# A minibinder against a Bacillales SUKH superfamily protein

The binder covered a mixed surface of helices, strands and loops on a SUKH superfamily protein from Bacillales. This surface included charged side chains, exposed aromatic rings, a glycine-rich loop and the C-terminus.

Target sequence: MWKEFINNVVEVAEFDEPATNEQIQAVQKKFDVELPDELISLLKESDGVDGKYGCPIVFSTGRIIEDNVQLRKLNYCMLLNCLLFVADAGNGDYFGYSIVGGSIQRNHIYVWNHEDDSRKCVAPSLKTFIEWWNSGKIRI

Starting binder, 74 residues: MKAIEKIKKKPKGEKNKALYFIKDMLRYIKKKEFTKEELKEMVRYRVKQGFSNFKENLEKITELLFEAILELLQ

Backbone model:
Amino acid sequence: MWKEFINNVVEVAEFDEPATNEQIQAVQKKFDVELPDELISLLKESDGVDGKYGCPIVFSTGRIIEDNVQLRKLNYCMLLNCLLFVADAGNGDYFGYSIVGGSIQRNHIYVWNHEDDSRKCVAPSLKTFIEWWNSGKIRI
Amino acid sequence: MKAIEKIKKKPKGEKNKALYFIKDMLRYIKKKEFTKEELKEMVRYRVKQGFSNFKENLEKITELLFEAILELLQ
Repeated sequence: MWKEFINNVVEVAEFDEPATNEQIQAVQKKFDVELPDELISLLKESDGVDGKYGCPIVFSTGRIIEDNVQLRKLNYCMLLNCLLFVADAGNGDYFGYSIVGGSIQRNHIYVWNHEDDSRKCVAPSLKTFIEWWNSGKIRI
Repeated sequence: MKAIEKIKKKPKGEKNKALYFIKDMLRYIKKKEFTKEELKEMVRYRVKQGFSNFKENLEKITELLFEAILELLQ
């Protein structure tokens, strides 16, 4: 499902072994949040997805933990614990879900602009984000 | 003037994007060997994603970031 979709919308996709339930739970426990079903279903097919030249399309469970932990330590911007980042733009900006009241209530994907701390919705779901970002429809 | 020094003289926002880009690209480059030509194409590909709204010509940005990466790899 995810592998077929991604192969149809990106030029190059490299998949990894499925994330284990332990790896998914580690993310949820680390950030005290339930992941959206669509992200879990993707991770259960592949623990992250790399694109051309090894540049990530969607982060692995390990990269989600690593980068969100580091970003949440930043103190020049407003707190980032209201976002869970699952992809990046390669320029310091990150893409992720909004956490409201301790949970992710919507599938909307936001971009965090690291230069001005703005948070803008760029796609209504992870599926649409992958399509629009990798086709150039989302511009930053 | 060296490419890294040119980047450091850019306005803060442009500078920060470029420096992050270089650091991030070095992460992926370390995973396997690339020829110089492959490396430039890799930079061009990622520039199109991360600098898509940039006012400057994307090829000029690609050249600057590619040269800066080469400087750091030496």

All structures and binding effects here came from calculation rather than experiment. Each step was compared with the baseline, the best design up to that point.

## The second and third helices

The first step modified the binder through Asp24Ala, and its predicted affinity fell sharply. Asp24, in the second helix, had formed a salt bridge with target Arg63, despite lying near the like-charged Asp88. Alanine made no steady contact. Binder Tyr28 also shifted and lost its hydrogen bond to Arg63, and binder Arg46 lost its salt bridge to Asp88, so the damage may have spread beyond one charge pair.

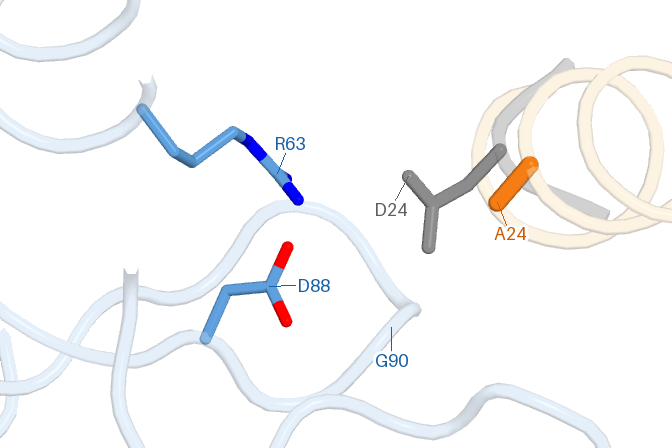
Asp24Ala beside target Arg63, Asp88 and Gly90, with the old side chain in gray, the new in orange and target residues in blue. The close-ups each come from a single predicted structure, whose polar contacts are dashed; the text follows the consensus of the predictions, so the two can differ.

The Asn16Ser variant was predicted to bind better. Asn16, in the same helix, had only grazed target His114, whereas serine hydrogen-bonded to it. The shorter side chain probably placed its hydroxyl at a suitable distance from the ring. This variant became the baseline.

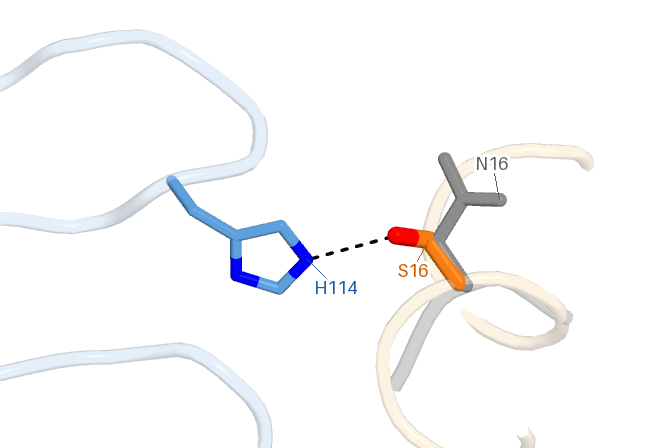
Asn16Ser with target His114.

In predicted binding, the Arg46Tyr variant was severely impaired. From the third helix, Arg46 had packed against target Cys55 and paired with Asp88. Tyrosine lay against target Lys52, Tyr53 and Cys55 and hydrogen-bonded to the Lys52 backbone, but these contacts apparently could not replace the salt bridge.

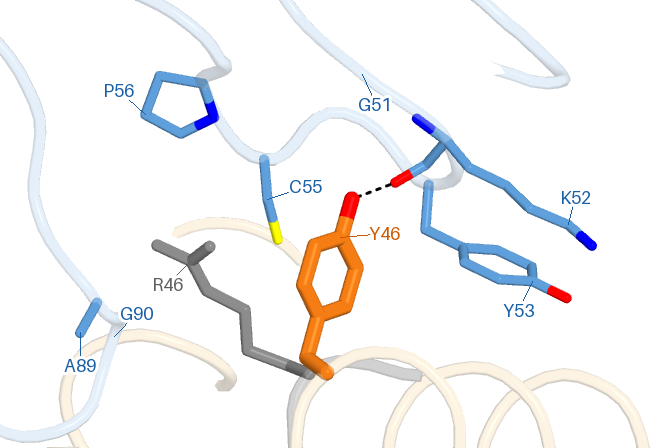
Arg46Tyr with target Lys52, Tyr53, Cys55 and their neighbors.

The Lys32His substitution left predicted affinity about the same. This loop lysine had no stable partner, and histidine merely brushed target Gly54, suggesting a peripheral position. The baseline kept lysine.

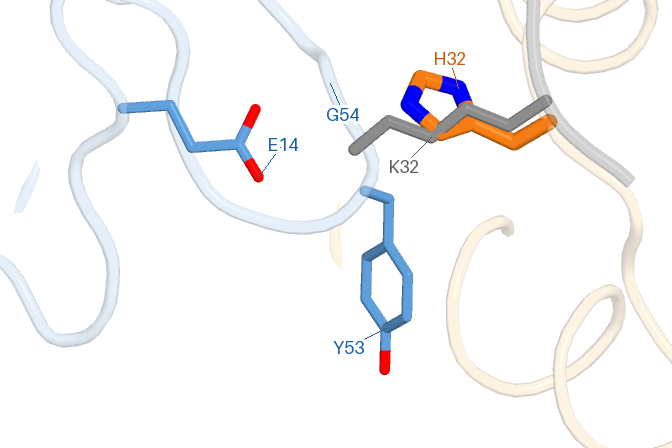
Lys32His with target Glu14, Tyr53 and Gly54.

## Around the target's loops and C-terminus

Glu14Tyr, Lys17Tyr and Gln49Leu were introduced together, and predicted affinity fell. Binder position 14 lost a marginal contact with target Glu115, while Leu49 rested on target Trp133 as glutamine had. Lys17, in the second helix, had packed on target Asn91 and Glu115 and formed a salt bridge with Asp93. Tyrosine replaced that bridge with hydrogen bonds to Asp93 and Asn113 and added packing on His114. The richer contacts did not explain the decline, and no single substitution could be blamed.

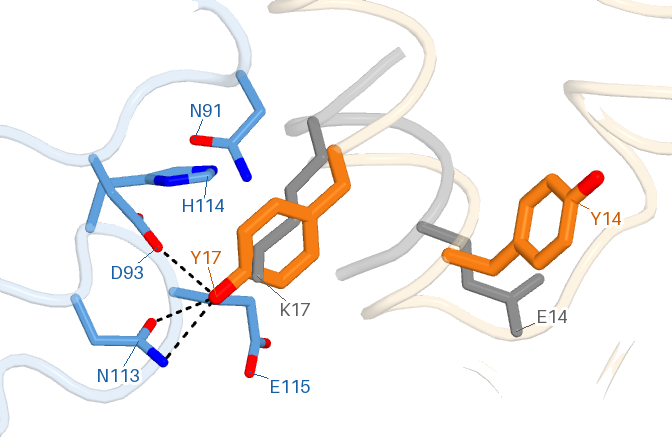
Lys17Tyr and Glu14Tyr with target Asn91, Asp93, Asn113, His114 and Glu115.

The Asn53His variant bound about as well as the baseline in the model. Binder Asn53, in the loop after the third helix, had packed on target Arg139 and Ile140. Histidine lost the Arg139 contact but kept both the packing and the backbone-to-backbone hydrogen bond with Ile140. Such a bond needs no particular side chain, which may explain the tolerance. The substitution was not kept.

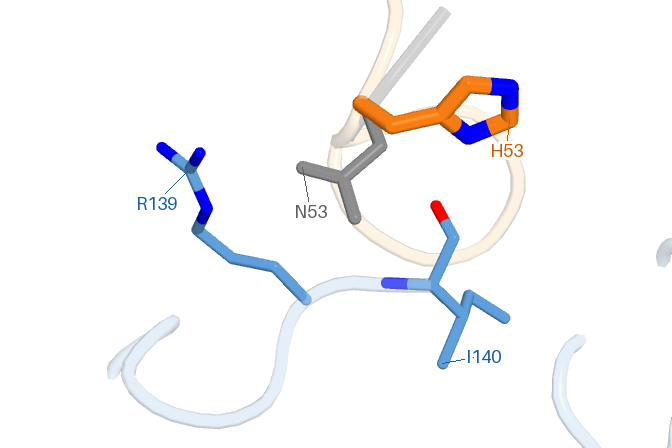
Asn53His with target Arg139 and Ile140.

Predicted binding was badly impaired in the Phe51Ile variant. Phe51, at the end of the third helix, had only lightly touched target Asn91 and Ile140, and isoleucine had no steady contact. Elsewhere, binder Gly50 lost its backbone hydrogen bond to Asn91, Gln49 left target Trp133, and Lys17 lost its bridge to target Asp93. The ring may have supported the local fold in a way that a β-branched residue could not.

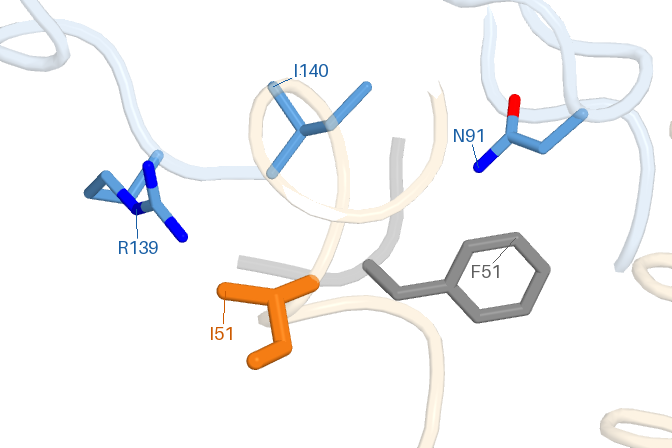
Phe51Ile with target Asn91, Arg139 and Ile140.

The Lys17His substitution spared predicted affinity. Histidine kept the packing on target Asn91 and Glu115, added His114, and met Asp93 with a hydrogen bond instead of a salt bridge. A full positive charge therefore seemed dispensable here, though the baseline retained lysine.

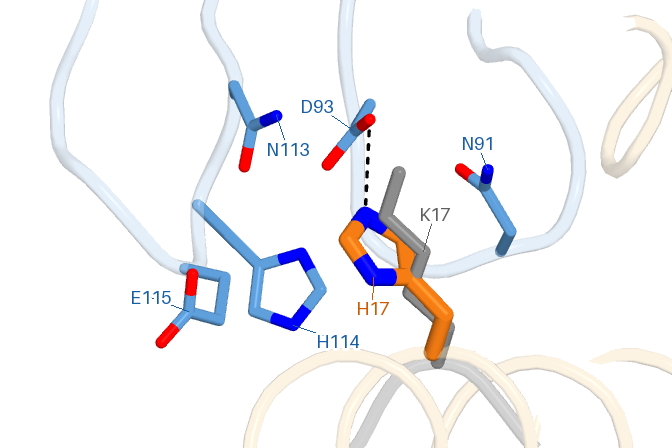
Lys17His with target Asn91, Asp93, His114 and Glu115.

## The target's strands and helices

With Tyr28Leu, Phe34Val and Asn53Asp together, predicted affinity rose. In the second helix, Tyr28 had packed on target Pro56 and hydrogen-bonded to Arg63. Leucine instead settled against target Cys55, a suitable nonpolar partner, and binder Tyr45 gained contact there too. Val34, in a loop, gave up phenylalanine's contact with target Tyr53. Binder Asp53 kept the backbone bond and packing with Ile140 but no longer packed on Arg139, and binder Lys17 lost its bridge to Asp93. Tighter packing around Cys55 may have helped, but the contributions were not separated. All three substitutions entered the baseline.

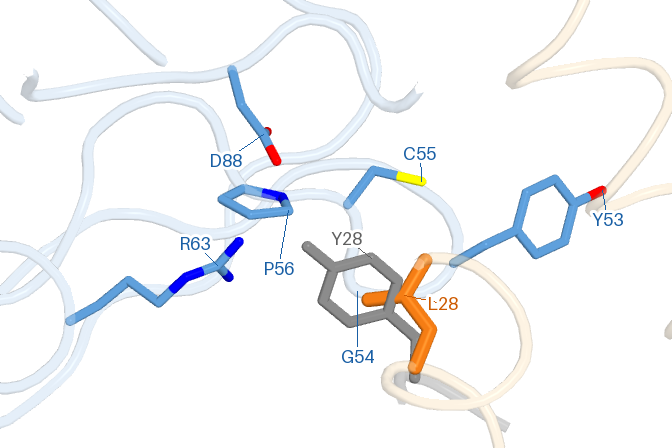
Tyr28Leu with target Cys55, Pro56, Arg63 and their neighbors.

The Gln49Lys variant was predicted to bind far worse. Lysine, in the third helix, still lay on target Trp133 and added a hydrogen bond to Asn134, but binder Arg46 lost its salt bridge to Asp88. A new positive charge one helical turn away may have disturbed that pairing.

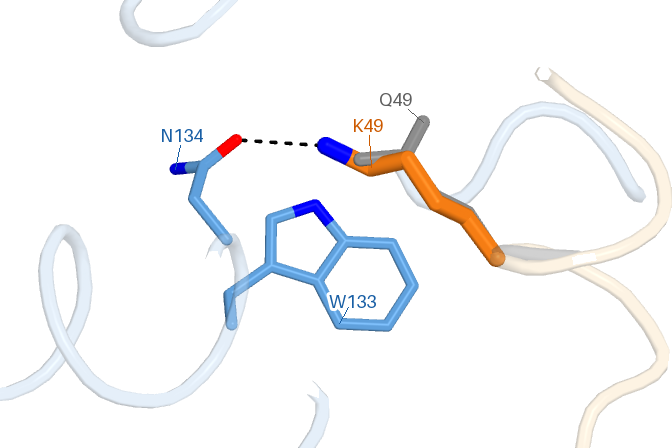
Gln49Lys with target Trp133 and Asn134.

## The third helix and its neighbors

Predicted binding was essentially unchanged in the Gly50Ala variant. Alanine preserved glycine's backbone hydrogen bond to target Asn91 and also packed against that residue. There seemed to be room for a methyl group, but no clear benefit, and glycine stayed.

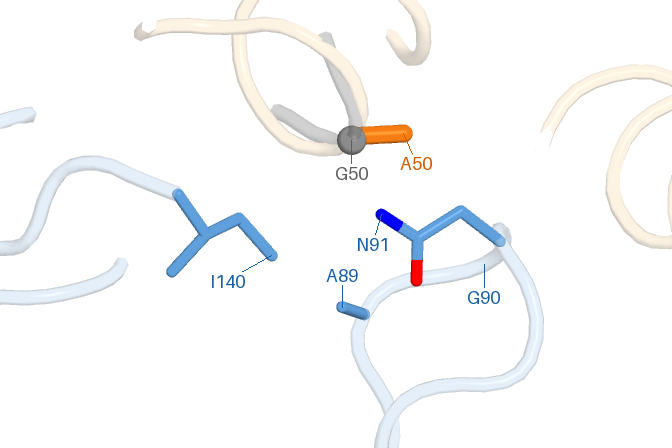
Gly50Ala with target Ala89, Gly90, Asn91 and Ile140.

Combining Arg27Gln, Arg46Phe and Gln49Val greatly compromised predicted affinity. Binder Arg27, in the second helix, had formed salt bridges with target Glu66 and Asp67 while lying against the like-charged Arg63. Arg46 had paired with Asp88, and Gln49 had rested on Trp133. The variant could not be placed reliably, so its contacts were unknown. Removing both positive charges from acidic partners was a plausible cause.

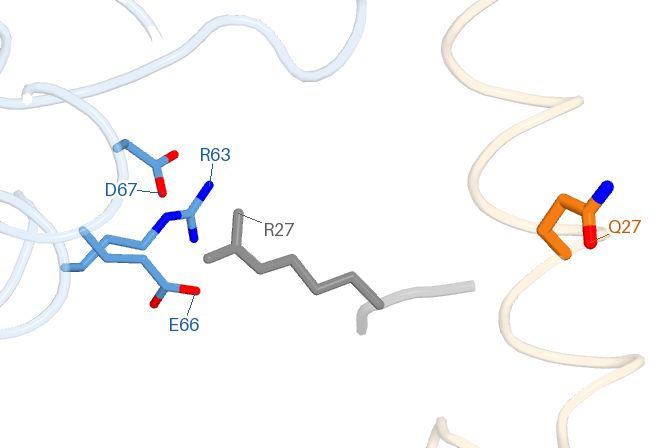
Arg27Gln with target Arg63, Glu66 and Asp67, the variant overlaid on the earlier design's pose.

When the binder was modified through Gly50Val, its predicted affinity fell. Valine packed on target Gly90 and Asn91, but the backbone hydrogen bond to Asn91 disappeared. Binder Ser52 and Asp53 also lost their hydrogen bonds to the target's Ile140 backbone. Since alanine had fitted, the branched side chain was probably too bulky and pushed the adjoining loop away.

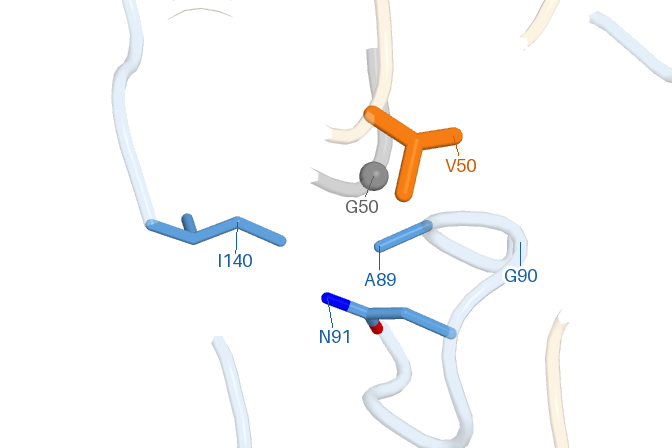
Gly50Val with target Ala89, Gly90, Asn91 and Ile140.

The Arg46Lys variant bound much worse in the model. Lysine kept the charge and the packing on target Cys55, yet formed no salt bridge with Asp88. Together with the tyrosine result, this suggested that the site needed arginine's reach and its forked guanidinium group.

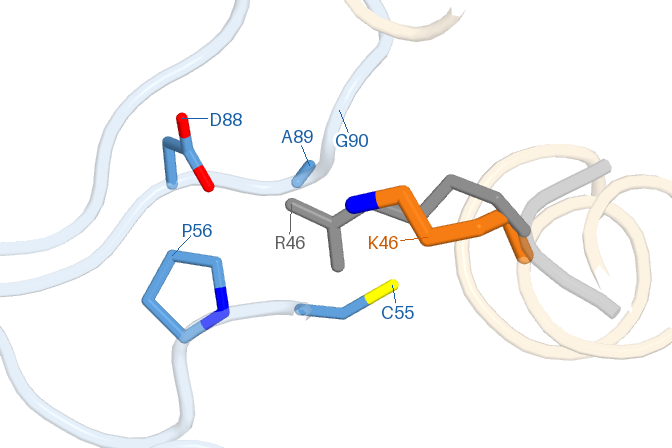
Arg46Lys with target Cys55, Asp88 and their neighbors.

Predicted binding was heavily impaired with Glu14Val, Glu41Asp and Arg46Leu. Binder Glu14 and Glu41 had made only glancing contacts with target Glu115 and Tyr53, respectively, while leucine could not reproduce Arg46's pairing with Asp88. No dependable binding pose emerged. The earlier single substitutions made position 46 the likeliest cause.

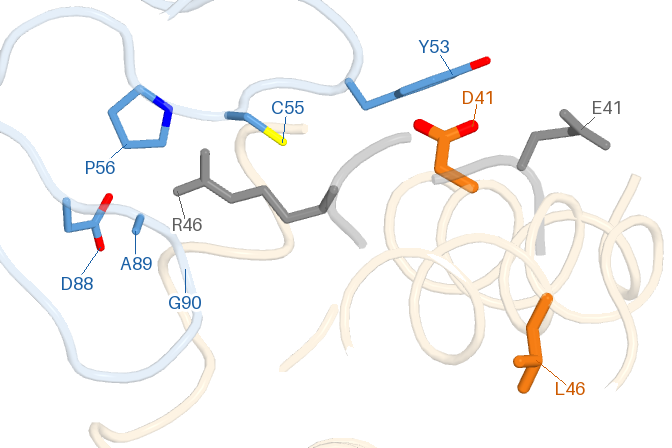
Arg46Leu and Glu41Asp with target Tyr53, Cys55, Asp88 and their neighbors, the variant overlaid on the earlier design's pose.

The combination of Glu41Asp, Tyr45Asp and Asp53His strongly compromised predicted affinity. Binder Tyr45, in the third helix, had spanned target Lys52, Tyr53 and Cys55, whereas aspartate scarcely reached Lys52. Asp41 gained a salt bridge to Lys52, along with a hydrogen bond and packing with Tyr53. Binder His53 still touched and hydrogen-bonded to target Ile140, though no longer backbone to backbone. As histidine had been tolerated there earlier, losing the broad Tyr45 ring seemed the likelier cause, although it was not tested alone.

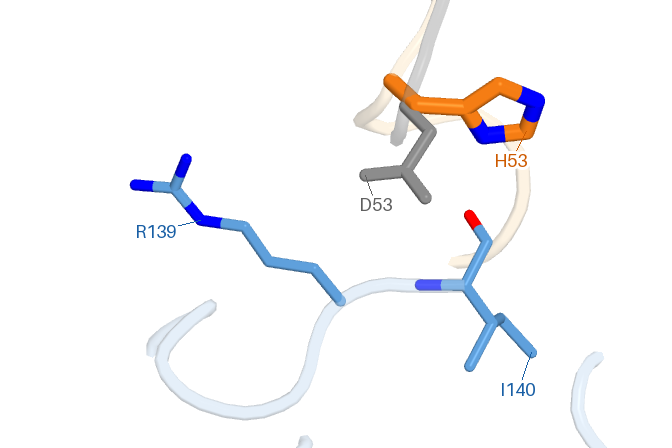
Asp53His with target Arg139 and Ile140.

## The central contacts of both helices

After Phe21Asn, Leu28Ser and Arg46Tyr were made together, predicted affinity dropped steeply. Binder Phe21 had skimmed target Gly90 and Asn91, Leu28 had packed on Cys55, and Arg46 had bridged to Asp88. The variant's placement was too uncertain to assign contacts. Arg46Tyr had been damaging alone, so the cost of making the other two positions polar remained unknown.

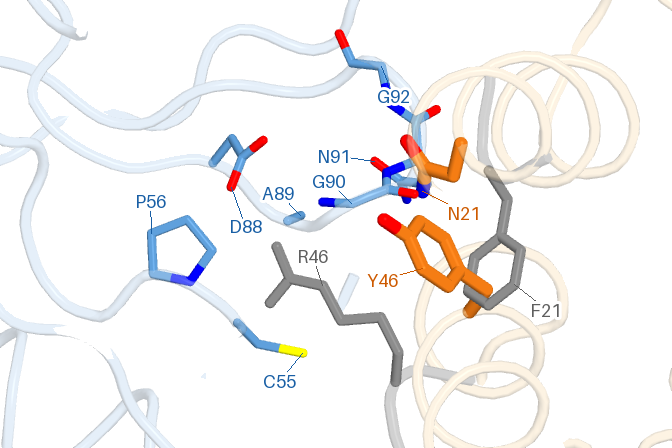
Arg46Tyr and Phe21Asn with target Cys55, Asp88, Gly90, Asn91 and their neighbors, the variant overlaid on the earlier design's pose.

The variant carrying Asp24Asn, Arg27Lys and Gln49Lys was predicted to bind far worse. In the baseline, binder Asp24 had packed on target Gly90 near Asp88 and no longer bridged to Arg63. Arg27 had paired with Glu66 and Asp67, and Gln49 had lain on Trp133. Again, no reliable pose was found. Gln49Lys alone had caused a large decline, so the two conservative substitutions could not be judged.

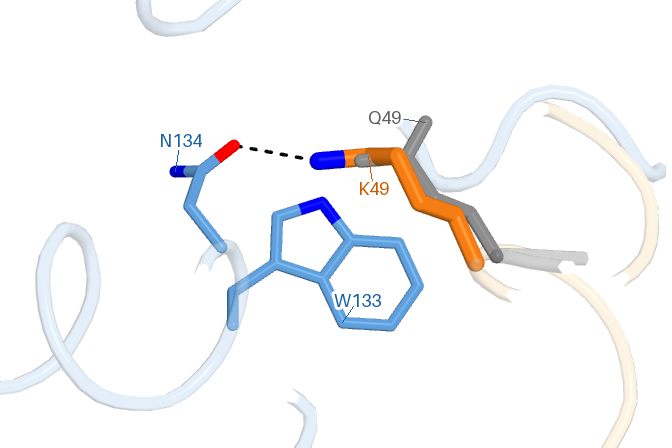
Gln49Lys with target Trp133 and Asn134.

## The resulting complex

The best design carried Asn16Ser, Tyr28Leu, Phe34Val and Asn53Asp. It was predicted to bind far better than the starting binder, with a confidently modelled interface.

Final binder: MKAIEKIKKKPKGEKSKALYFIKDMLRLIKKKEVTKEELKEMVRYRVKQGFSDFKENLEKITELLFEAILELLQ

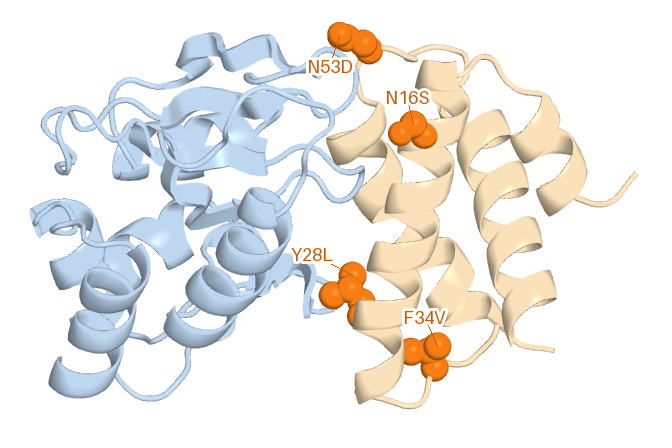
The final complex, with the target in pale blue, the binder in pale orange and side chains that differ from the start as orange spheres.

## What the predictions favored

Above all, the predictions favored arginine at binder position 46, packed on target Cys55 and paired with Asp88. Even lysine was a poor replacement. Around it, binder Leu28, Met42 and Tyr45 covered the target's Lys52–Cys55 stretch with nonpolar and aromatic side chains, and Arg27 met target Glu66 and Asp67, although none of these was tested alone.

Against the target's loops, the models preferred serine to asparagine at binder position 16 for hydrogen bonding to His114, and accepted lysine or histidine at 17. Binder Tyr20 packed on target Asn91, Gly92 and His114. Position 50 needed to be small, glycine or alanine, which preserved the backbone bond to Asn91 and let binder residues 52 and 53 hydrogen-bond to the target's Ile140. Several polar side chains suited position 53.

The single substitutions also argued against alanine in place of binder Asp24, lysine in place of Gln49 beside target Trp133, and β-branched residues at 50 or 51. New contacts did not make up for a disturbed Arg46–Asp88 pair or lost backbone bonds in these predictions.